# Editing a minibinder against a Deinococcus lipoprotein

The target is a lipoprotein from Deinococcus, or possibly one domain of it. The site is a patch of beta strands and their adjoining loops, and the binder is a 63-residue miniprotein. All structures and outcomes here come from computer models, and none has been checked by experiment.

Target sequence: MKKSLFLASIVLLLTGCAENNAPTAKPEISLSAGRVTVVSGASEVTTEINLTRRNGHAEEVTLSVSGMPQGMCAVFEKSVLSASETVAKLRLKAINVPSQLYKLTVTADSPSAKTSTTLEVIVNIAD

Starting binder: SPQFAPAGGSPESIEWMAEVARELGEPREDVLRNMREALSDYYDGDEAETDASMAEFERVYDQ

Folding the sequences together gives this model.
Amino acid sequence: MKKSLFLASIVLLLTGCAENNAPTAKPEISLSAGRVTVVSGASEVTTEINLTRRNGHAEEVTLSVSGMPQGMCAVFEKSVLSASETVAKLRLKAINVPSQLYKLTVTADSPSAKTSTTLEVIVNIAD
Amino acid sequence: SPQFAPAGGSPESIEWMAEVARELGEPREDVLRNMREALSDYYDGDEAETDASMAEFERVYDQ
């Protein structure tokens, strides 16, 4: 009876107010990482991780990397990318890491969008 | 701020991460905070192992 009409009226008022700010398209991000070779027991290597921002994405993006085997250390020179930044440098060092291909996961996280990609790391031995 | 991802507390890995941290030149307090967070995550929250590796990192970083 009156309960249904009252609830419908309240919902319409709240819905009408909330709809004024609908976005044109949702913000999106994607990552691009390549393949890099590192020599275990030798010097570090640096690789670039590329972020693509679409549909007006302009938030800070936090990068992380995981899946390293024991002895493989990684450092992002700058792991928080501001709205104008799309490239991060990742340094890799392998210390007593067996020779093979390793697939690391690089993750980009922001309030409106999150993505991951694979970084392939080929480990060779010195000499 | 740098993001450290250690794969162990070996002297060699600590030395390398300390050298990178010095080269990047970020404020000392930010470096130490970020390194402690990374080591704590690596040691699954074990305070004794984290403290030991942090002490070694700090020693090498300040050289």

The binder's N-terminal strand pairs with the target's backbone at Gly71, Ala74 and Phe76, while its Ser1 hydrogen-bonds to the target's Ser79. Its first helix lies alongside, with Trp16 against the target's Glu44, Cys73, Val75 and Arg91 through Lys93. Each mutant is built on and compared with the template, meaning the best design so far.

## 1. Binder position 12

Should glutamate 12 be changed to arginine, predicted recognition of the target deteriorates sharply. Glu12, in the first helix, rests against the target's Ile95, whereas arginine only grazes Gly71, Ile95 and Asn96. The binder shifts, and its Ser1 and Gln3 lose their hydrogen bonds to the target's Ser79 and Phe76. New contacts elsewhere evidently fail to compensate.

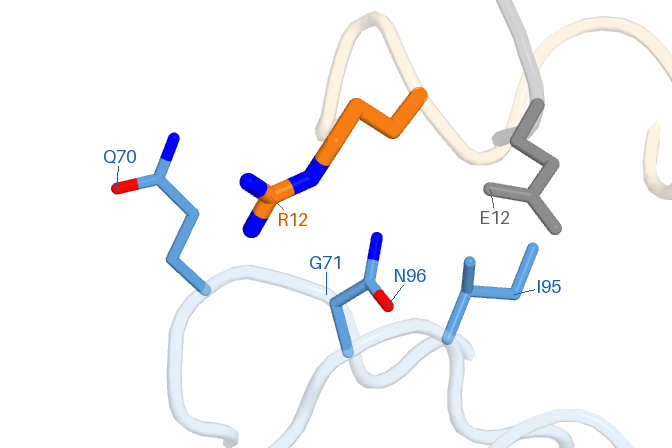
Glutamate 12 (gray) to arginine (orange), with the old binder overlaid on the new pose near target Gln70, Gly71, Ile95 and Asn96 (blue). Only one of the repeated predictions is pictured each time, with dashes for its possible hydrogen bonds; the text follows the consensus of the predictions, so the two can differ.

## 2. Binder positions 1 and 23

Bearing serine 1 to glycine and glutamate 23 to leucine, the binder is predicted to bind much less strongly. No reliable bound arrangement emerges. In the template, Ser1 hydrogen-bonds to the target's Ser79, and Glu23 in the first helix forms a salt bridge with the target's Arg91. Leucine cannot make that bridge and glycine may loosen the terminus, but the two effects cannot be separated.

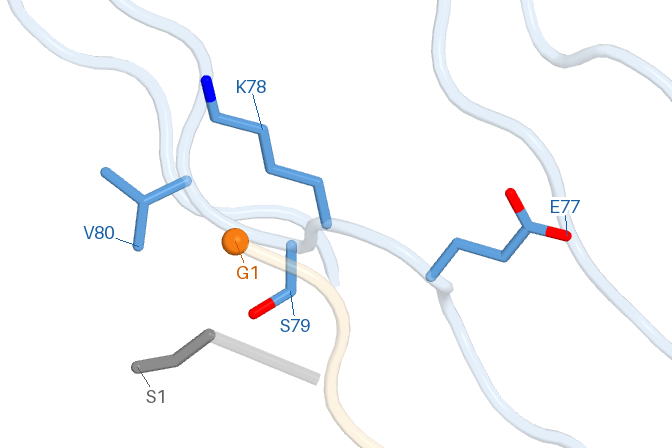
Serine 1 to glycine, with the mutant overlaid on the earlier pose near target Glu77, Lys78, Ser79 and Val80.

## 3. Binder position 5

The edit is alanine 5 to glycine, and the modelled outcome is a decline in binding. This strand residue keeps its backbone hydrogen bond to the target's Ala74 but no longer packs against it, and the binder's Ala7 loses its packing on the target's Gln70 and Gly71. Glycine's flexibility probably makes the strand harder to hold in shape.

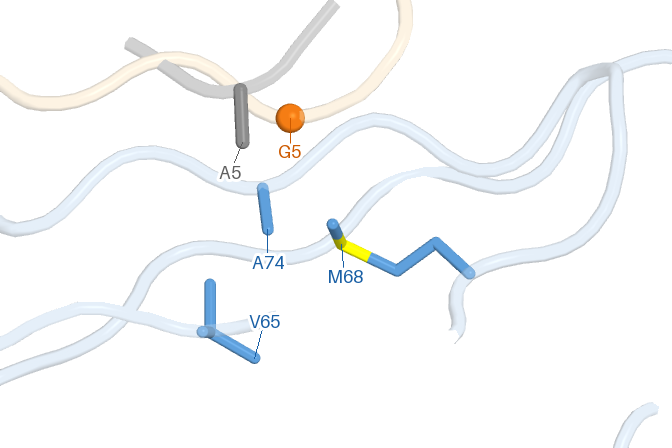
Alanine 5 to glycine, with target Val65, Met68 and Ala74.

## 4. Binder position 12

Carrying glutamate 12 to glutamine, the mutant is expected to be a weaker binder than the template. Glutamine has nearly the same shape and still lies against the target's Ile95. The main chemical difference is the missing charge, but the contacts do not explain the decline.

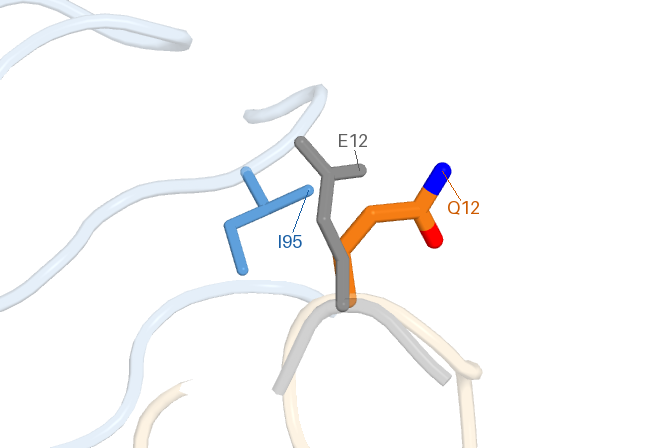
Glutamate 12 to glutamine, beside target Ile95.

## 5. Binder position 6

If proline 6 becomes phenylalanine, predicted recognition improves. Proline only brushes the target's Cys73, while the aromatic ring packs against it. The binder's Ala7 trades packing on the target's Gly71 and Met72 for packing on Met68 and a backbone hydrogen bond to Met72. Both better nonpolar coverage and the removal of proline, a poor strand former, could contribute. This mutant becomes the template.

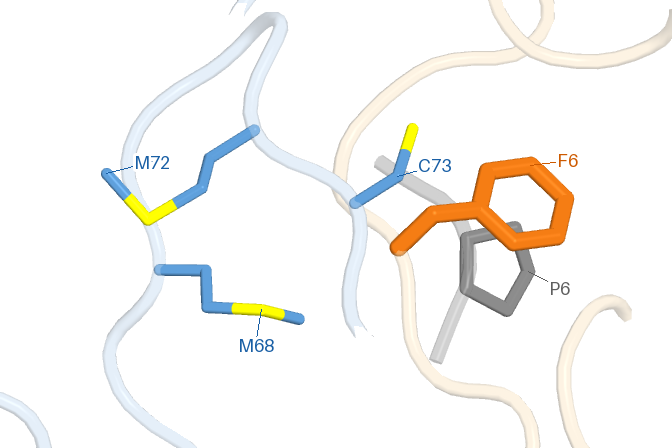
Proline 6 to phenylalanine, with target Met68, Met72 and Cys73.

## 6. Binder position 2

With proline 2 changed to isoleucine, the binder is modelled to bind more strongly. Proline skims the target's Val75, Phe76, Glu77 and Ser79, whereas isoleucine settles against Val75. The binder's Gln3 also gains hydrogen bonds to the target's Ser79 and the backbone of Leu63. A branched, nonpolar side chain plausibly suits both the strand and the valine it faces. The edit joins Phe6 in the template.

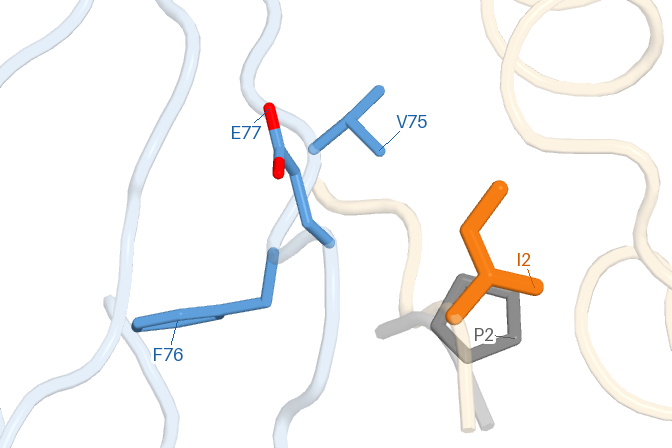
Proline 2 to isoleucine, with target Val75, Phe76 and Glu77.

## 7. Binder position 12

Here the edit is glutamate 12 to leucine, and the predicted result is a large decline. In this template Glu12 lies against the target's Lys93 and Ile95. Leucine holds no lasting contact, and the binder's Gln3 loses its hydrogen bond to the target's Ser79. A nearby isoleucine evidently does not guarantee a home for a hydrophobic side chain.

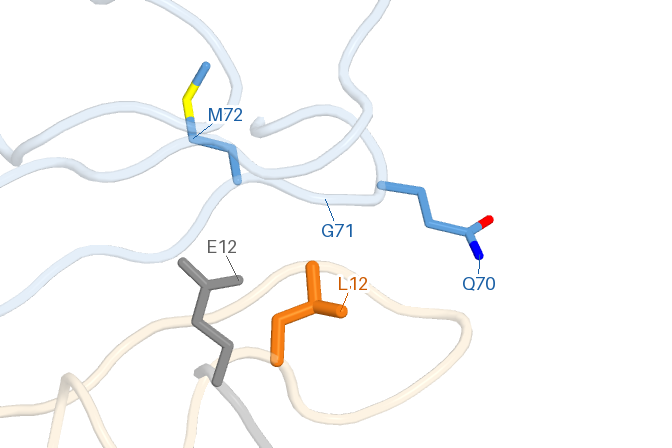
Glutamate 12 to leucine, with the old binder overlaid on the new pose near target Gln70, Gly71 and Met72.

## 8. Binder position 4

Carrying phenylalanine 4 to tryptophan, the mutant is expected to be a far weaker binder than the template. Either ring packs on the target's Val75, but with tryptophan the binder's Ile2 comes off that valine and Gln3 loses its hydrogen bonds to the target's Leu63 and Ser79. The larger ring may crowd the start of the strand.

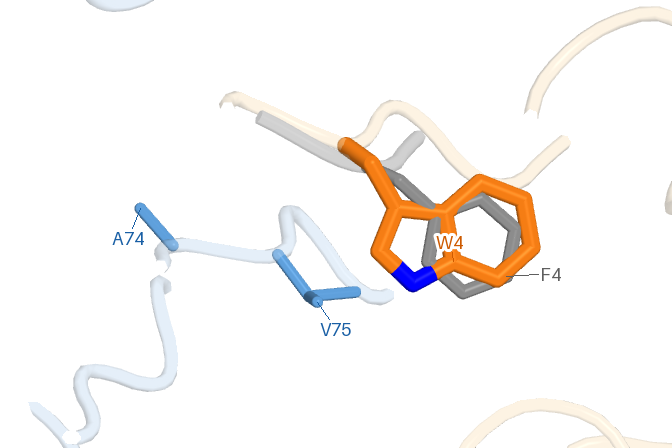
Phenylalanine 4 to tryptophan, with target Ala74 and Val75.

## 9. Binder position 5

Should alanine 5 become serine, predicted recognition stays about the same. The backbone hydrogen bond to the target's Ala74 persists. Taken with the glycine mutant, this suggests that a small side chain, polar or not, is enough to steady the strand. The template keeps alanine.

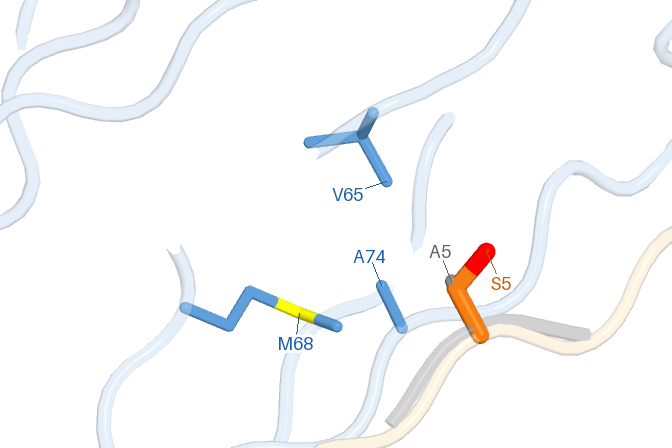
Alanine 5 to serine, with target Val65, Met68 and Ala74.

## 10. Binder position 12

Bearing glutamate 12 to lysine, the binder has essentially unchanged predicted strength. Lysine gives up the packing on the target's Lys93 and only grazes Ile95. Meanwhile the binder's Met17 replaces Phe6 on the target's Cys73, and its Ala5 reaches the target's Met68, which may compensate. Since reversing the charge is tolerated here, a simple need for negative charge cannot explain this position. Glu12 stays.

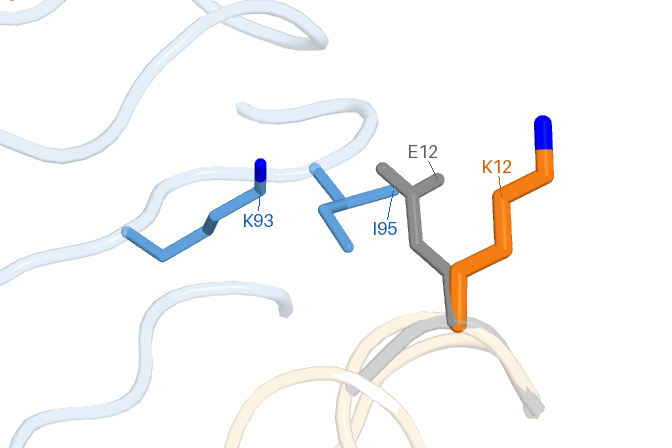
Glutamate 12 to lysine, with target Lys93 and Ile95.

## 11. Binder positions 11 and 13

Two edits are made, proline 11 to glutamate and serine 13 to methionine, and the computed outcome is an improvement in binding. Both sit in the first helix, where position 11 has no stable target contact before or after. Ser13 only brushes the target's Cys73 and Ile95, while methionine spreads across Met72, Cys73, Lys93, Ala94 and Ile95. In the second helix, the binder's Tyr42 gains a hydrogen bond to the target's Gln70, although its Gln3 loses those to the target's Leu63 and Ser79.

A long, flexible, nonpolar side chain looks well suited to this patch, but neither edit is tested alone, so the credit belongs to the pair. Both enter the template.

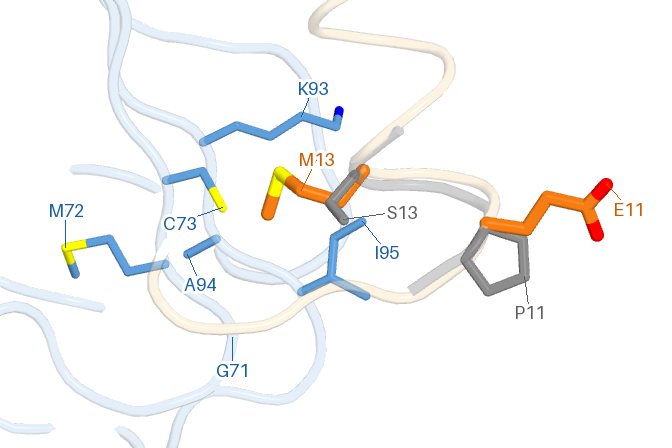
Serine 13 to methionine and proline 11 to glutamate, with target Gly71, Met72, Cys73, Lys93, Ala94 and Ile95.

## 12. Binder positions 7 and 42

Carrying alanine 7 to valine and tyrosine 42 to arginine, the mutant is predicted to be weaker than the template. Valine keeps the strand's backbone hydrogen bonds and adds packing on the target's Pro69 and Gln70. Arginine, however, does not take over tyrosine's bond to Gln70, and the binder's Met13 loses the target's Met72 and Lys93. Either edit could be responsible.

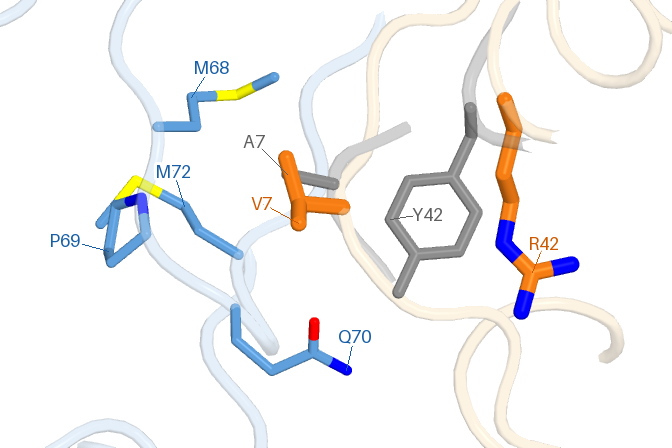
Alanine 7 to valine and tyrosine 42 to arginine, with target Met68, Pro69, Gln70 and Met72.

## 13. Binder position 9

If glycine 9 becomes alanine, modelled recognition continues much as before. This loop residue goes from grazing the target's Gln70 to no lasting contact. The binder's Tyr42 loses its bond to Gln70, while its Glu12 gains a salt bridge with the target's Lys93, so the changes may cancel. The edit is not kept.

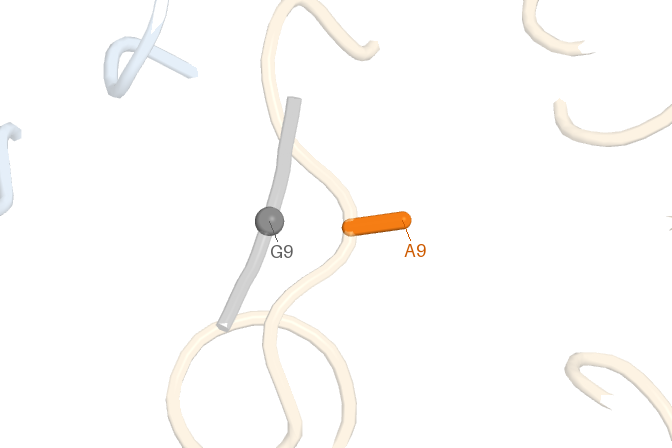
Glycine 9 to alanine, with no target residue close enough to draw.

## 14. Binder position 42

With tyrosine 42 changed to leucine, the binder is expected to bind less strongly. Leucine cannot replace the hydrogen bond to the target's Gln70. The binder's Ala7 also loses its hold on the target's Met68 and Met72, and its Met13 slips off Met72. Since the glycine 9 mutant sheds the Gln70 bond without penalty, tyrosine may also help by bracing this end of the interface.

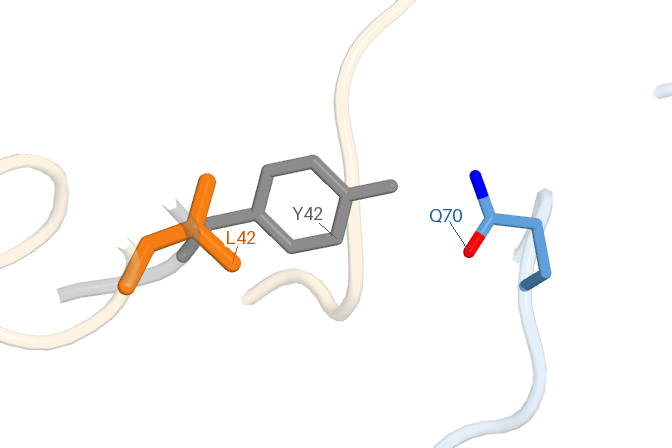
Tyrosine 42 to leucine, with target Gln70.

## 15. Binder position 49

The edit is glutamate 49 to alanine, and the predicted outcome is no real change. Neither side chain engages the target from this spot in the third helix. The binder's Gln3 regains hydrogen bonds to the target's Leu63 and Ser79, but these also return in weaker mutants, so they are a poor guide. The template stands.

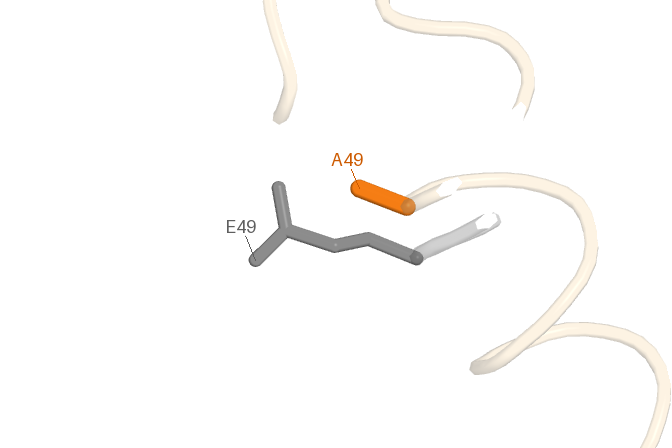
Glutamate 49 to alanine, with no target residue within drawing range.

## 16. Binder positions 19 and 31

Carrying glutamate 19 to serine and valine 31 to threonine, the mutant is predicted to bind about as well as the template. These positions, in the first and second helices, have no persistent target contact either way. The binder's Met17 replaces Ile2 against the target's Val75, perhaps an even trade. Neither edit is kept.

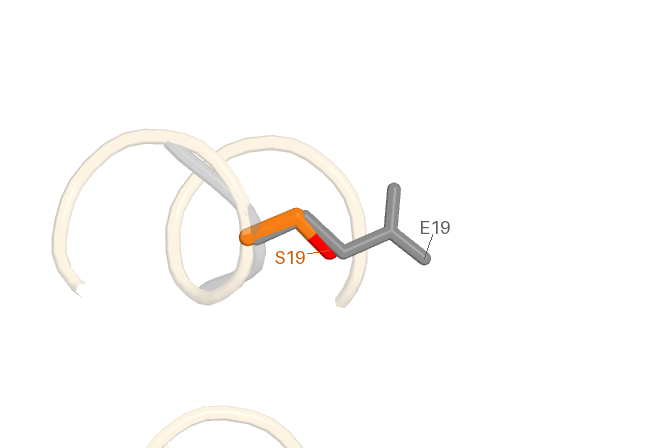
Glutamate 19 to serine, with no target residue near enough to show.

## 17. Binder position 50

Should threonine 50 become isoleucine, recognition is expected to continue largely unaltered. Neither residue makes lasting contact from the third helix, so the added hydrophobicity presumably has no target surface to cover. Threonine stays.

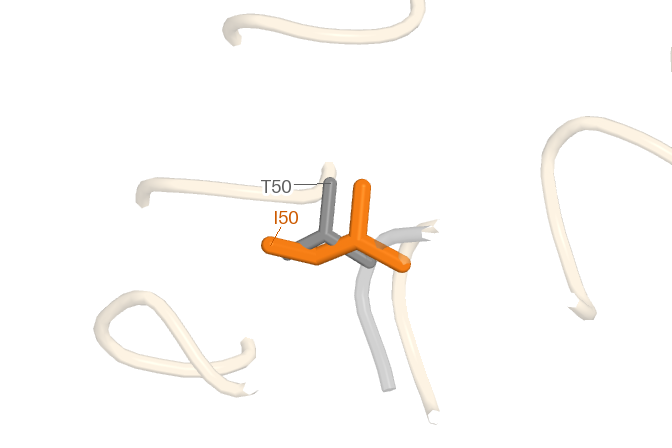
Threonine 50 to isoleucine, with no target residue close enough to draw.

## 18. Binder positions 18 and 42

Bearing alanine 18 to valine and tyrosine 42 to leucine, the binder is modelled to bind less strongly. Position 18, in the first helix, has no steady target contact with either side chain. The bond to the target's Gln70 again disappears, and the binder's strand loses its packing on the target's Met68 and its backbone bond to Gly71. Leucine 42 alone already causes a predicted decline, and valine 18 does not rescue it.

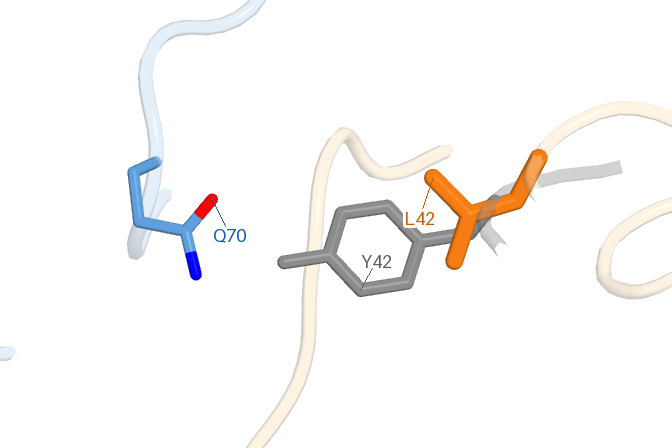
Tyrosine 42 to leucine, with target Gln70.

## What the target wants from a binder

The best design is mutant 11, which combines proline 2 to isoleucine, proline 6 to phenylalanine, proline 11 to glutamate and serine 13 to methionine. Its predicted binding is far better than the starting design's, and its interface is modelled with confidence.

Final binder: SIQFAFAGGSEEMIEWMAEVARELGEPREDVLRNMREALSDYYDGDEAETDASMAEFERVYDQ

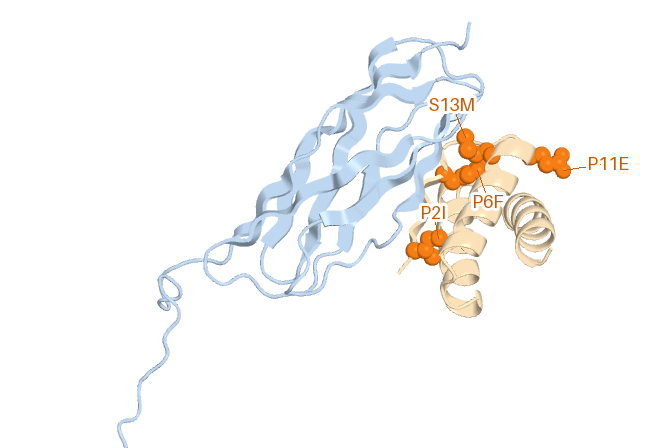
The final complex, with the target pale blue, the binder pale orange and side chains that differ from the start as orange spheres.

The predictions favor a binder strand that pairs with the target's backbone from Gly71 to Phe76 and covers the nonpolar surface beside it. That means Ile2 and Phe4 on the target's Val75, Phe6 on its Cys73, and alanine or serine at binder position 5. Proline at 2 or 6, tryptophan at 4 and glycine at 5 all fare worse.

In the first helix, the models favor Met13, introduced together with Glu11, across the target's Cys73 and Ile95 patch. Trp16, Val20 and Leu24 also line the interface, though they are never varied. Ser1 and Glu23, which meet the target's Ser79 and Arg91, are best retained, since replacing both is very costly. Position 12 accepts glutamate or lysine but fares poorly with glutamine, arginine or leucine, and position 42 prefers tyrosine near the target's Gln70. The edits tried at binder positions 9, 19, 31, 49 and 50, which make little or no target contact, offer no predicted gain.